# Interface mutations in a minibinder against a DUF2007 domain protein

A lone tyrosine, offering both an aromatic ring and a hydrogen-bonding hydroxyl, distinguishes a largely helical site on the DUF2007 domain-containing protein from Alcaligenaceae. This protein is the target for a series of variants of an 83-residue helical minibinder. All structures, and every gain or loss in binding, come from computation and have not been checked by experiment.

Target sequence, possibly one domain of the protein: MIPIYSPRSESEAAVIISLMQAYGIAFLMQGAAFSSIYPGPVSNSLNAQTLMVDKDHVQLATQLIQPFIDG

Starting binder sequence: SPLTLEEFLEKVRGMVPSELREVVRRALKAYLEGGISFDLLRRTLFIEIHIVMKTVYGIPEKEIKEKFEALWKEIKAWLKSLQ

Modelled complex:
């Protein structure tokens, strides 16, 4: 699994997950639910997730999520 | 009265590749929740629809652009109706 992008919010992550599923890309969203583990106030950066994809899908996955990377 | 998200998705069902119906739903929902910008919504929908129409359905580039602009017009009208 190769890291390719860290979504900036749960909303971005949800769209990206649906893209990976639609294209049958083997993926893992590493670090999901980090904020739900820690008690207390959570910052705007609590969504410390990283999209990990199979090495054979890196080019396709990057192409699919290019708008998110470009910002 | 404005359409719900599901009613809107049904209205535009023939304009969205079936493979991307969930992607479009999530992207519109993400925009409505303030989680992505209007510009990001447009850019992400275009690139995904373009890829599927070109690679899966073999649709010519000019036709892809026309179909996307028709869908985007419907999206903008629907979003305006929610204001």
């Amino acid at each position: 699994m190769i890291p390719i992008y860290s979504p900036r919010s749960e909303s971005e992550a949800a769209v990206i997950i649906s893209l990976m599923q639609a294209y049958g890309i083997a993926f893992l969203m590493q670090g999901a639910a980090f904020s739900s583990i820690y008690p207390g106030p959570v910052s705007n950066s609590l969504n410390a997730q990283t999209l990990m994809v199979d090495k054979d899908h890196v080019q396709l996955a990057t192409q699919l999520i290019q708008p998110f990377i470009d910002g | 009265s404005p359409l719900t998200l599901e009613e809107f998705l049904e209205k535009v069902r023939g304009m969205v590749p079936s493979e991307l119906r969930e992607v479009v739903r999530r992207a519109l929902k993400a925009y409505l929740e303030g989680g992505i910008s209007f510009d990001l919504l447009r850019r992400t929908l275009f690139i995904e629809i373009h890829i599927v129409m070109k690679t899966v359905y073999g649709i010519p580039e000019k036709e892809i652009k026309e179909k996307f602009e028709a869908l985007w017009k419907e999206i903008k009208a629907w979003l305006k109706s929610l204001q």

Each trial makes one mutation in the parent, meaning the best design up to that point, and is judged against it.

## 1. Threonine 44 to lysine

Binder Thr44 lies in helix 3 and has no assignable contacts, because the starting design cannot be placed reliably on the target. The lysine variant is a poorer predicted binder. Its placement is also uncertain, so no contact explains the difference, and the starting design remains the parent.

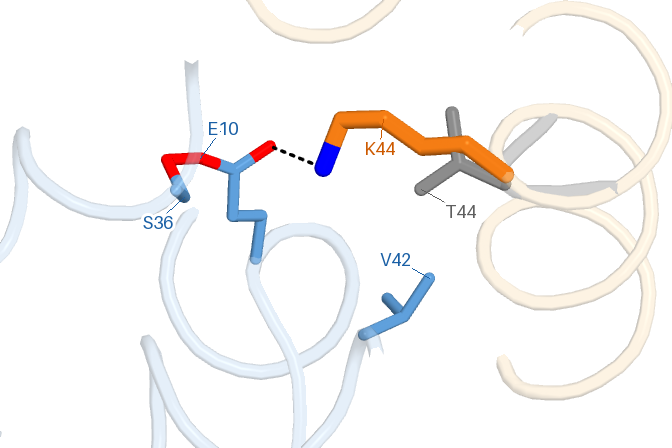
Threonine 44 to lysine, with the old binder laid onto the new pose, showing the old side chain in gray, the new one in orange and target Glu10, Ser36 and Val42 in blue. Each close-up shows one of several predicted models, with close polar atoms joined by dashes; the description keeps to bonds found in a majority of the models.

## 2. Isoleucine 47 to threonine

One turn along helix 3, binder Ile47 likewise has no dependable target partners. Threonine here gives a far better predicted binder and is carried forward. The complex now takes a defined arrangement, with Thr47 resting against target Pro67. A smaller, more polar side chain may let the helix settle where isoleucine does not fit.

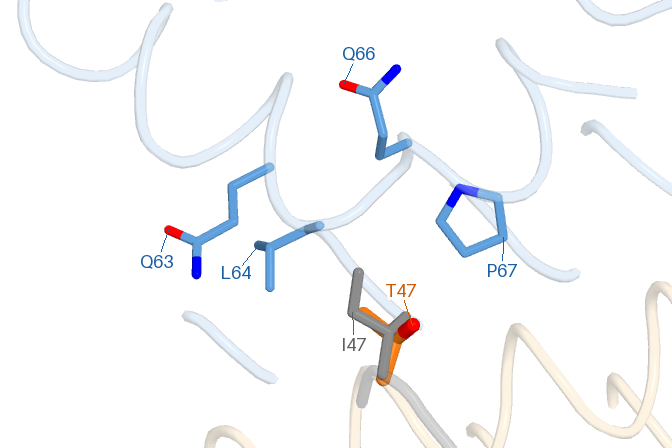
Isoleucine 47 to threonine, with target Gln63, Leu64, Gln66 and Pro67.

## 3. Isoleucine 36 to leucine

Ile36, in a binder loop, grazes target Glu12 and Phe68. The mutation to leucine is predicted to be damaging, and isoleucine stays. Leu36 lies more closely against Glu12, but binder Glu33 loses its hydrogen bond to target Ser11. Moving the side-chain branch probably shifts the neighbouring segment enough to break that bond.

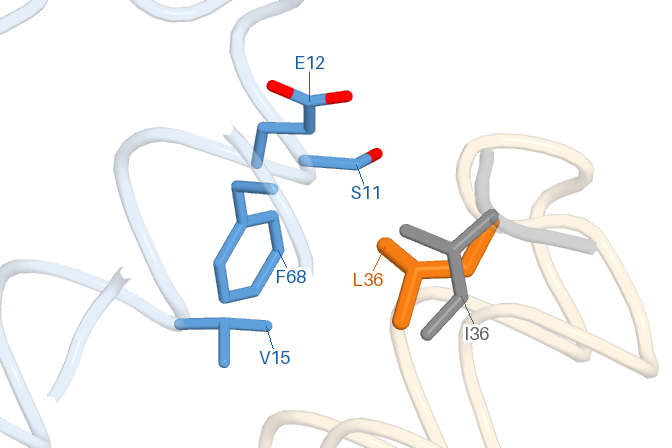
Isoleucine 36 to leucine, with target Ser11, Glu12, Val15 and Phe68.

## 4. Arginine 26 to glutamine

In helix 2, binder Arg26 lies across target Val15 and Ser18. The glutamine variant is a better predicted binder and becomes the parent. Gln26 meets the same residues, so the contacts alone do not account for the gain. This small, uncharged patch may be better served by a shorter side chain without a positive charge.

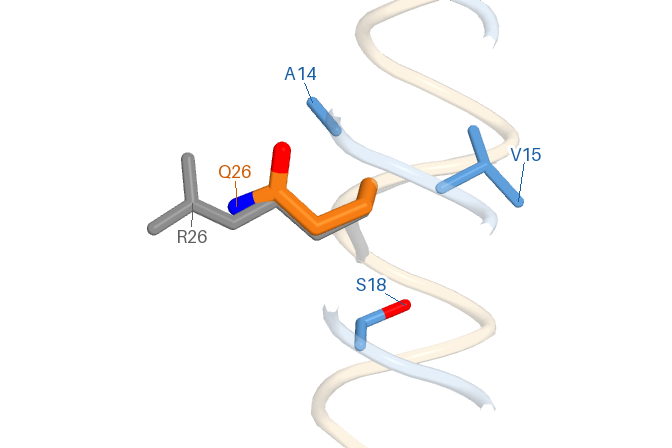
Arginine 26 to glutamine, beside target Ala14, Val15 and Ser18.

## 5. Alanine 30 to arginine

The methyl group of binder Ala30, in helix 2, sits against target Ser11. Arginine is predicted to be severely damaging and is not kept. The variant no longer docks in a dependable way, which suggests that the helix approaches the target too closely here to admit a long, charged side chain.

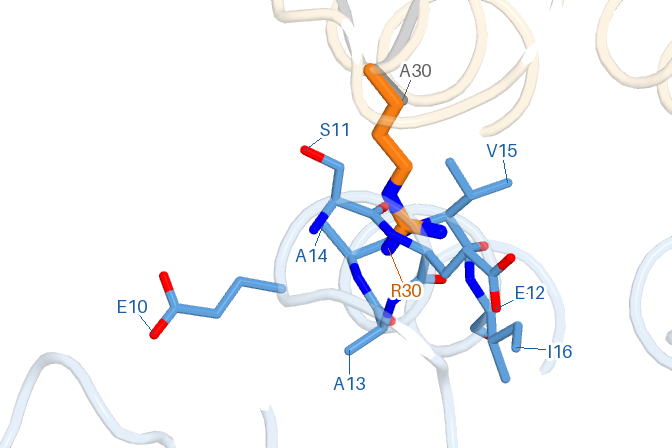
Alanine 30 to arginine, with the variant laid onto the parent's pose beside target Glu10 through Ile16.

## 6. Arginine 43 to leucine

From helix 3, binder Arg43 hydrogen-bonds to the backbone of target Pro67 and Gly71. With leucine, the design is a far poorer predicted binder, so arginine is retained. No trustworthy arrangement emerges for the variant. A leucine side chain cannot donate hydrogen bonds to backbone carbonyls, and the mutation probably removes an anchor at the end of the target's last helix.

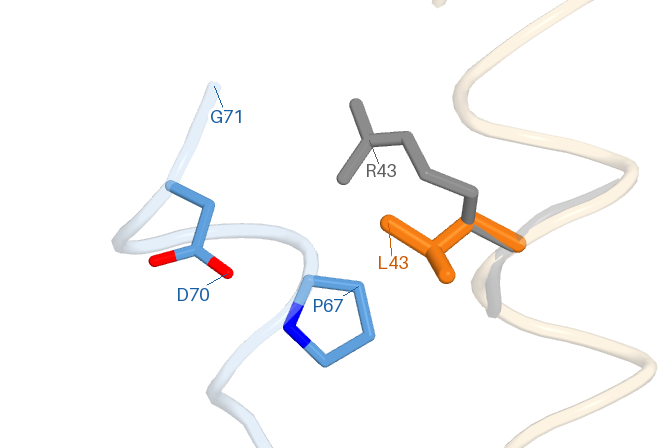
Arginine 43 to leucine, with the variant laid onto the parent's pose near target Pro67, Asp70 and Gly71.

## 7. Glutamate 33 to valine

Binder Glu33, in helix 2, hydrogen-bonds to target Ser11 through its side chain and to target Asn44 through its backbone. Valine makes a poorer predicted binder, leaving the parent unchanged. Val33 keeps neither bond and only brushes Ser11. As in trial 3, the setback accompanies loss of the serine bond, supporting a role for an acceptor here.

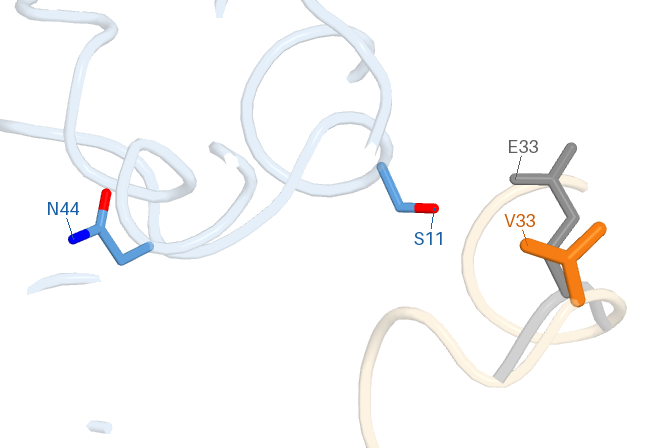
Glutamate 33 to valine, with target Ser11 and Asn44.

## 8. Glutamate 48 to alanine

Glu48, in binder helix 3, contacts target Leu19 and hydrogen-bonds to target Tyr23 through both side chain and backbone. Trimming it to alanine is predicted to be advantageous, and the mutation joins the parent. Ala48 keeps only the backbone bond, but elsewhere binder Arg43 gains packing against target Pro67, and binder Thr47 and Ile51 against target Leu64. Removing a carboxylate from a hydrophobic neighbourhood may let the helix seat more closely, outweighing the lost hydrogen bond.

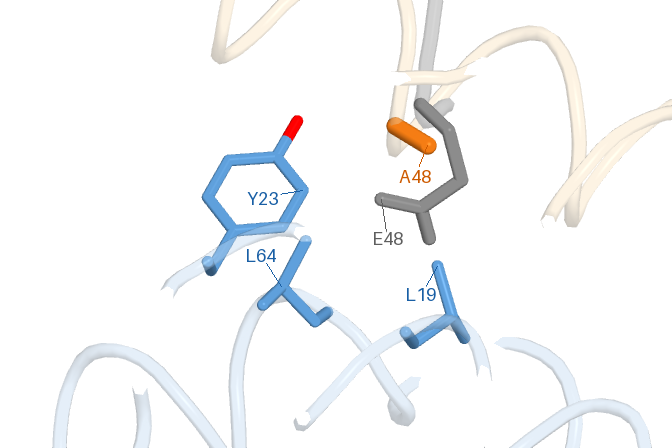
Glutamate 48 to alanine, with target Leu19, Tyr23 and Leu64.

## 9. Valine 23 to tyrosine

Binder Val23, in helix 2, nestles against target Ser18 and Leu19. Tyrosine is predicted to be tolerated, with no clear benefit, and is not adopted. The ring preserves these contacts and also reaches target Val15. There appears to be room for bulk here, although filling it earns little.

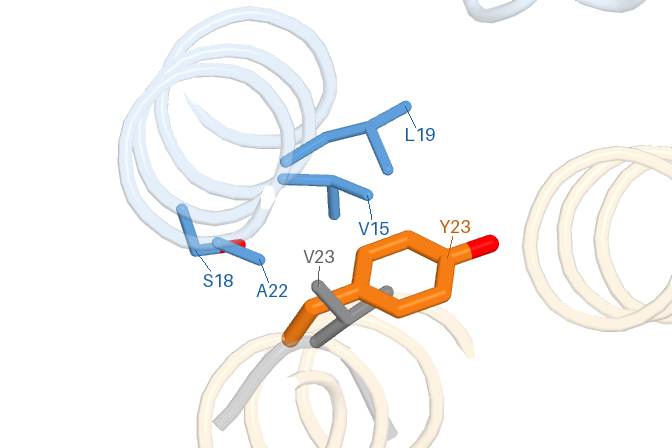
Binder valine 23 to tyrosine, with target Val15, Ser18, Leu19 and Ala22.

## 10. Valine 52 to arginine

Val52, in binder helix 3, leans on target Tyr23. The arginine variant is a comparable predicted binder, so valine stays. Arg52 still packs against the tyrosine, bonds to it through the binder backbone, and hydrogen-bonds to the backbone of target Ala22. The cost of ordering and desolvating a flexible, charged side chain may offset these additions.

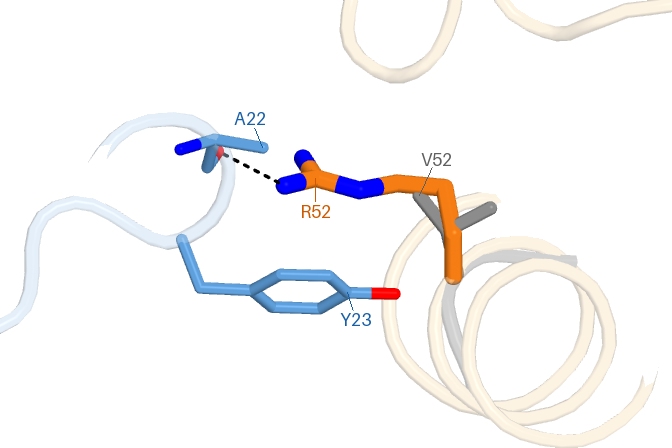
Valine 52 to arginine, with target Ala22 and Tyr23.

## 11. Glutamine 26 to glutamate

Binder Gln26, introduced in trial 4, contacts target Val15 and Ser18. Its acidic counterpart is neither a better nor a poorer predicted binder, and the parent keeps glutamine. Glu26 packs against Ser18 alone. Since a negative charge is accepted, the earlier gain more likely reflects the removal of arginine than a need for an amide.

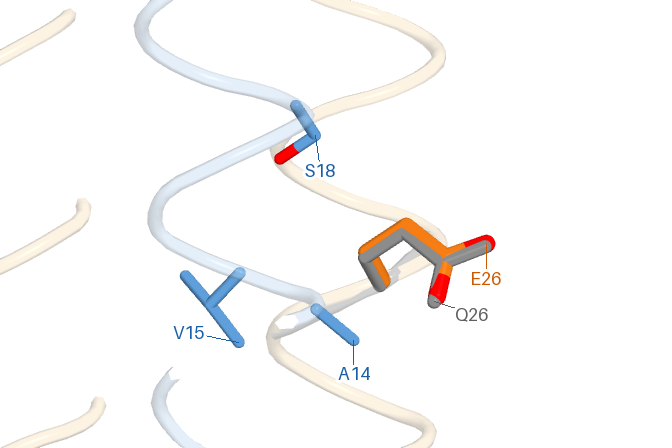
Glutamine 26 to glutamate, with target Ala14, Val15 and Ser18.

## 12. Glutamate 19 to isoleucine

Glu19, in a binder loop, makes only glancing contact with target Ala22. The mutation is predicted to be neutral and is left behind. Ile19 is just as marginally engaged, probably too peripheral to bury much of its hydrophobic surface.

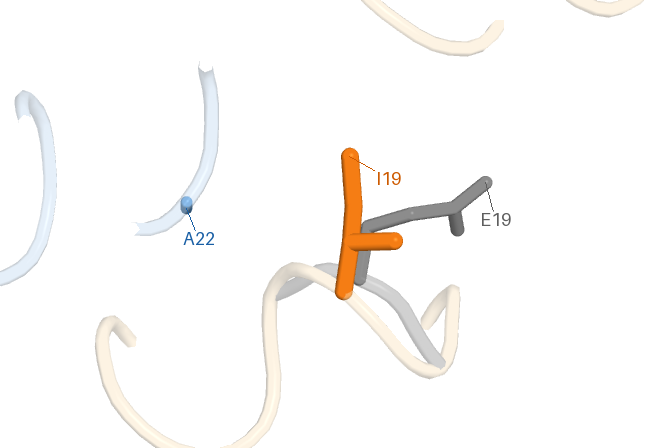
Glutamate 19 to isoleucine, near target Ala22.

## 13. Valine 52 to glutamine

This trial puts a polar amide where binder Val52 meets target Tyr23. Predicted binding is essentially unchanged, and the parent stands. Gln52 hydrogen-bonds to the tyrosine through both side chain and backbone, apparently an even trade for valine's nonpolar packing.

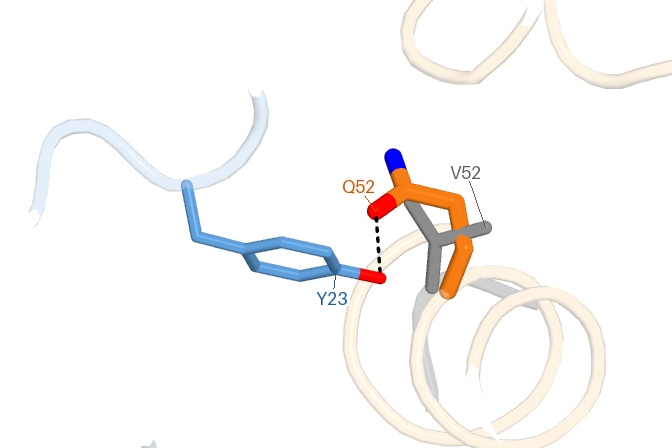
Valine 52 to glutamine, beside target Tyr23.

## 14. Serine 81 to alanine

Binder Ser81 lies in helix 4 and has no persistent contact with the target. Alanine yields an equivalent predicted binder and is not carried forward. It too stays clear of the target, which probably explains the lack of effect.

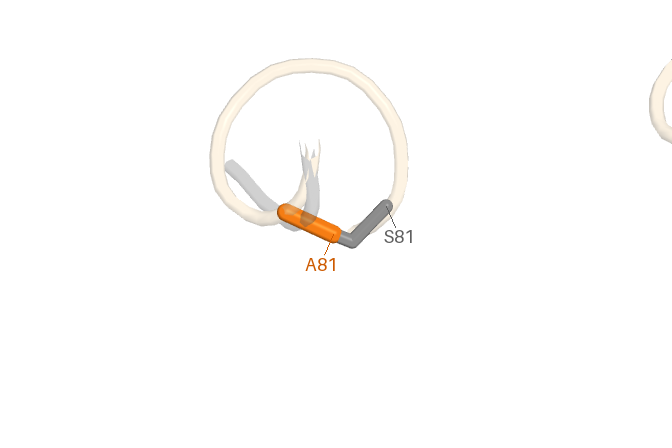
Serine 81 to alanine, with no target residue near enough to be drawn.

## 15. Valine 52 to methionine

Here a longer, flexible nonpolar side chain replaces binder Val52 against target Tyr23. Methionine is predicted to be tolerated but no improvement, so valine remains. Met52 maintains the packing and adds a backbone hydrogen bond to the tyrosine. Together with arginine and glutamine, it points to a partly exposed position that accepts varied chemistry.

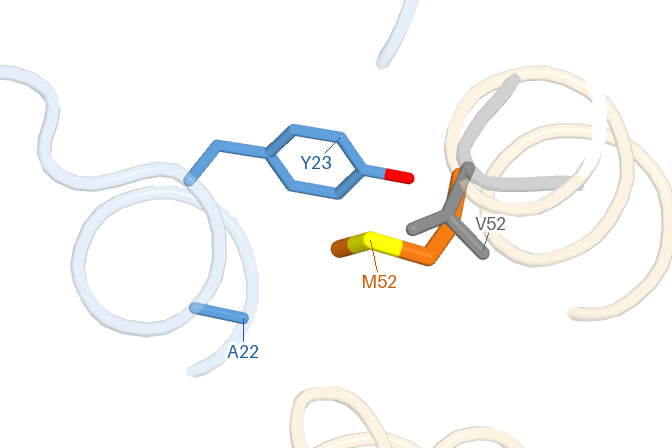
Valine 52 to methionine, with target Ala22 and Tyr23.

## 16. Glutamate 22 to tyrosine

Binder Glu22, in helix 2, just reaches target Ser18. As a predicted binder, the tyrosine variant is level with the parent and does not replace it. Tyr22 makes fuller contact with Ser18, but covering a small polar residue presumably adds little.

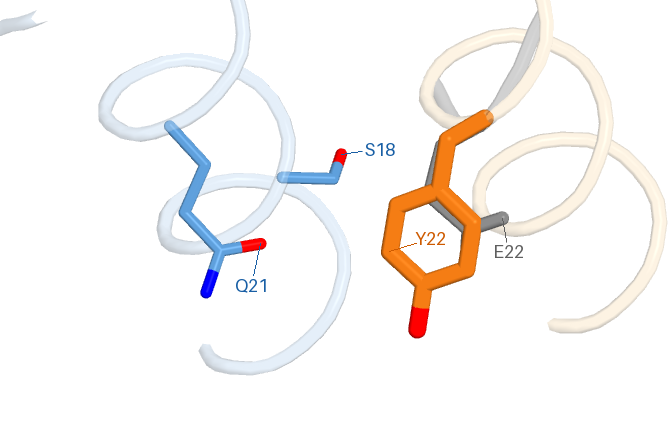
Glutamate 22 to tyrosine, with target Ser18 and Gln21.

## The best design and what the target favors

The best design combines isoleucine 47 to threonine, arginine 26 to glutamine and glutamate 48 to alanine. It is a far better predicted binder than the start, and its interface is modelled with confidence.

Final binder sequence: SPLTLEEFLEKVRGMVPSELREVVRQALKAYLEGGISFDLLRRTLFTAIHIVMKTVYGIPEKEIKEKFEALWKEIKAWLKSLQ

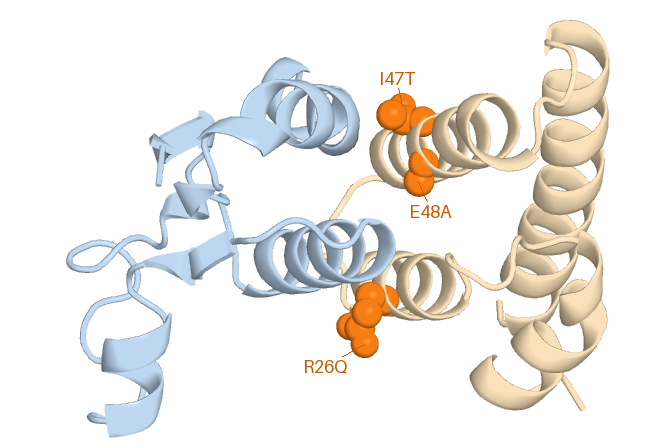
The whole final complex, with the target in pale blue, the binder in pale orange and the side chains that differ from the start as orange spheres.

Binder helix 3 covers the target's hydrophobic surface around Tyr23, Leu64, Pro67 and Phe68. Here the predictions favor arginine at binder position 43 to bond with the target backbone, threonine over isoleucine at 47, and alanine over glutamate at 48. Binder Thr44 meets target Phe68, and lysine is disfavored there, though only on evidence from uncertain structures. Binder Leu40 and Ile51, along with Leu20 in a loop, supply nonpolar packing whose importance is untested.

Binder helix 2 follows target Ser11, Val15, Ser18 and Leu19. The predictions favor a small residue at binder position 30, a hydrogen-bond acceptor such as glutamate at 33, and glutamine or glutamate at 26, with isoleucine retained at loop position 36. Binder positions 19, 22, 23, 52 and 81 accept the substitutions tried without benefit.

Overall, the predictions favor compact side chains where the helices meet, with the polar links from binder Glu33 and Arg43 intact. They argue against long, charged side chains at close-packed positions, and extra bulk or hydrogen bonds at the margins bring no predicted gain in binding.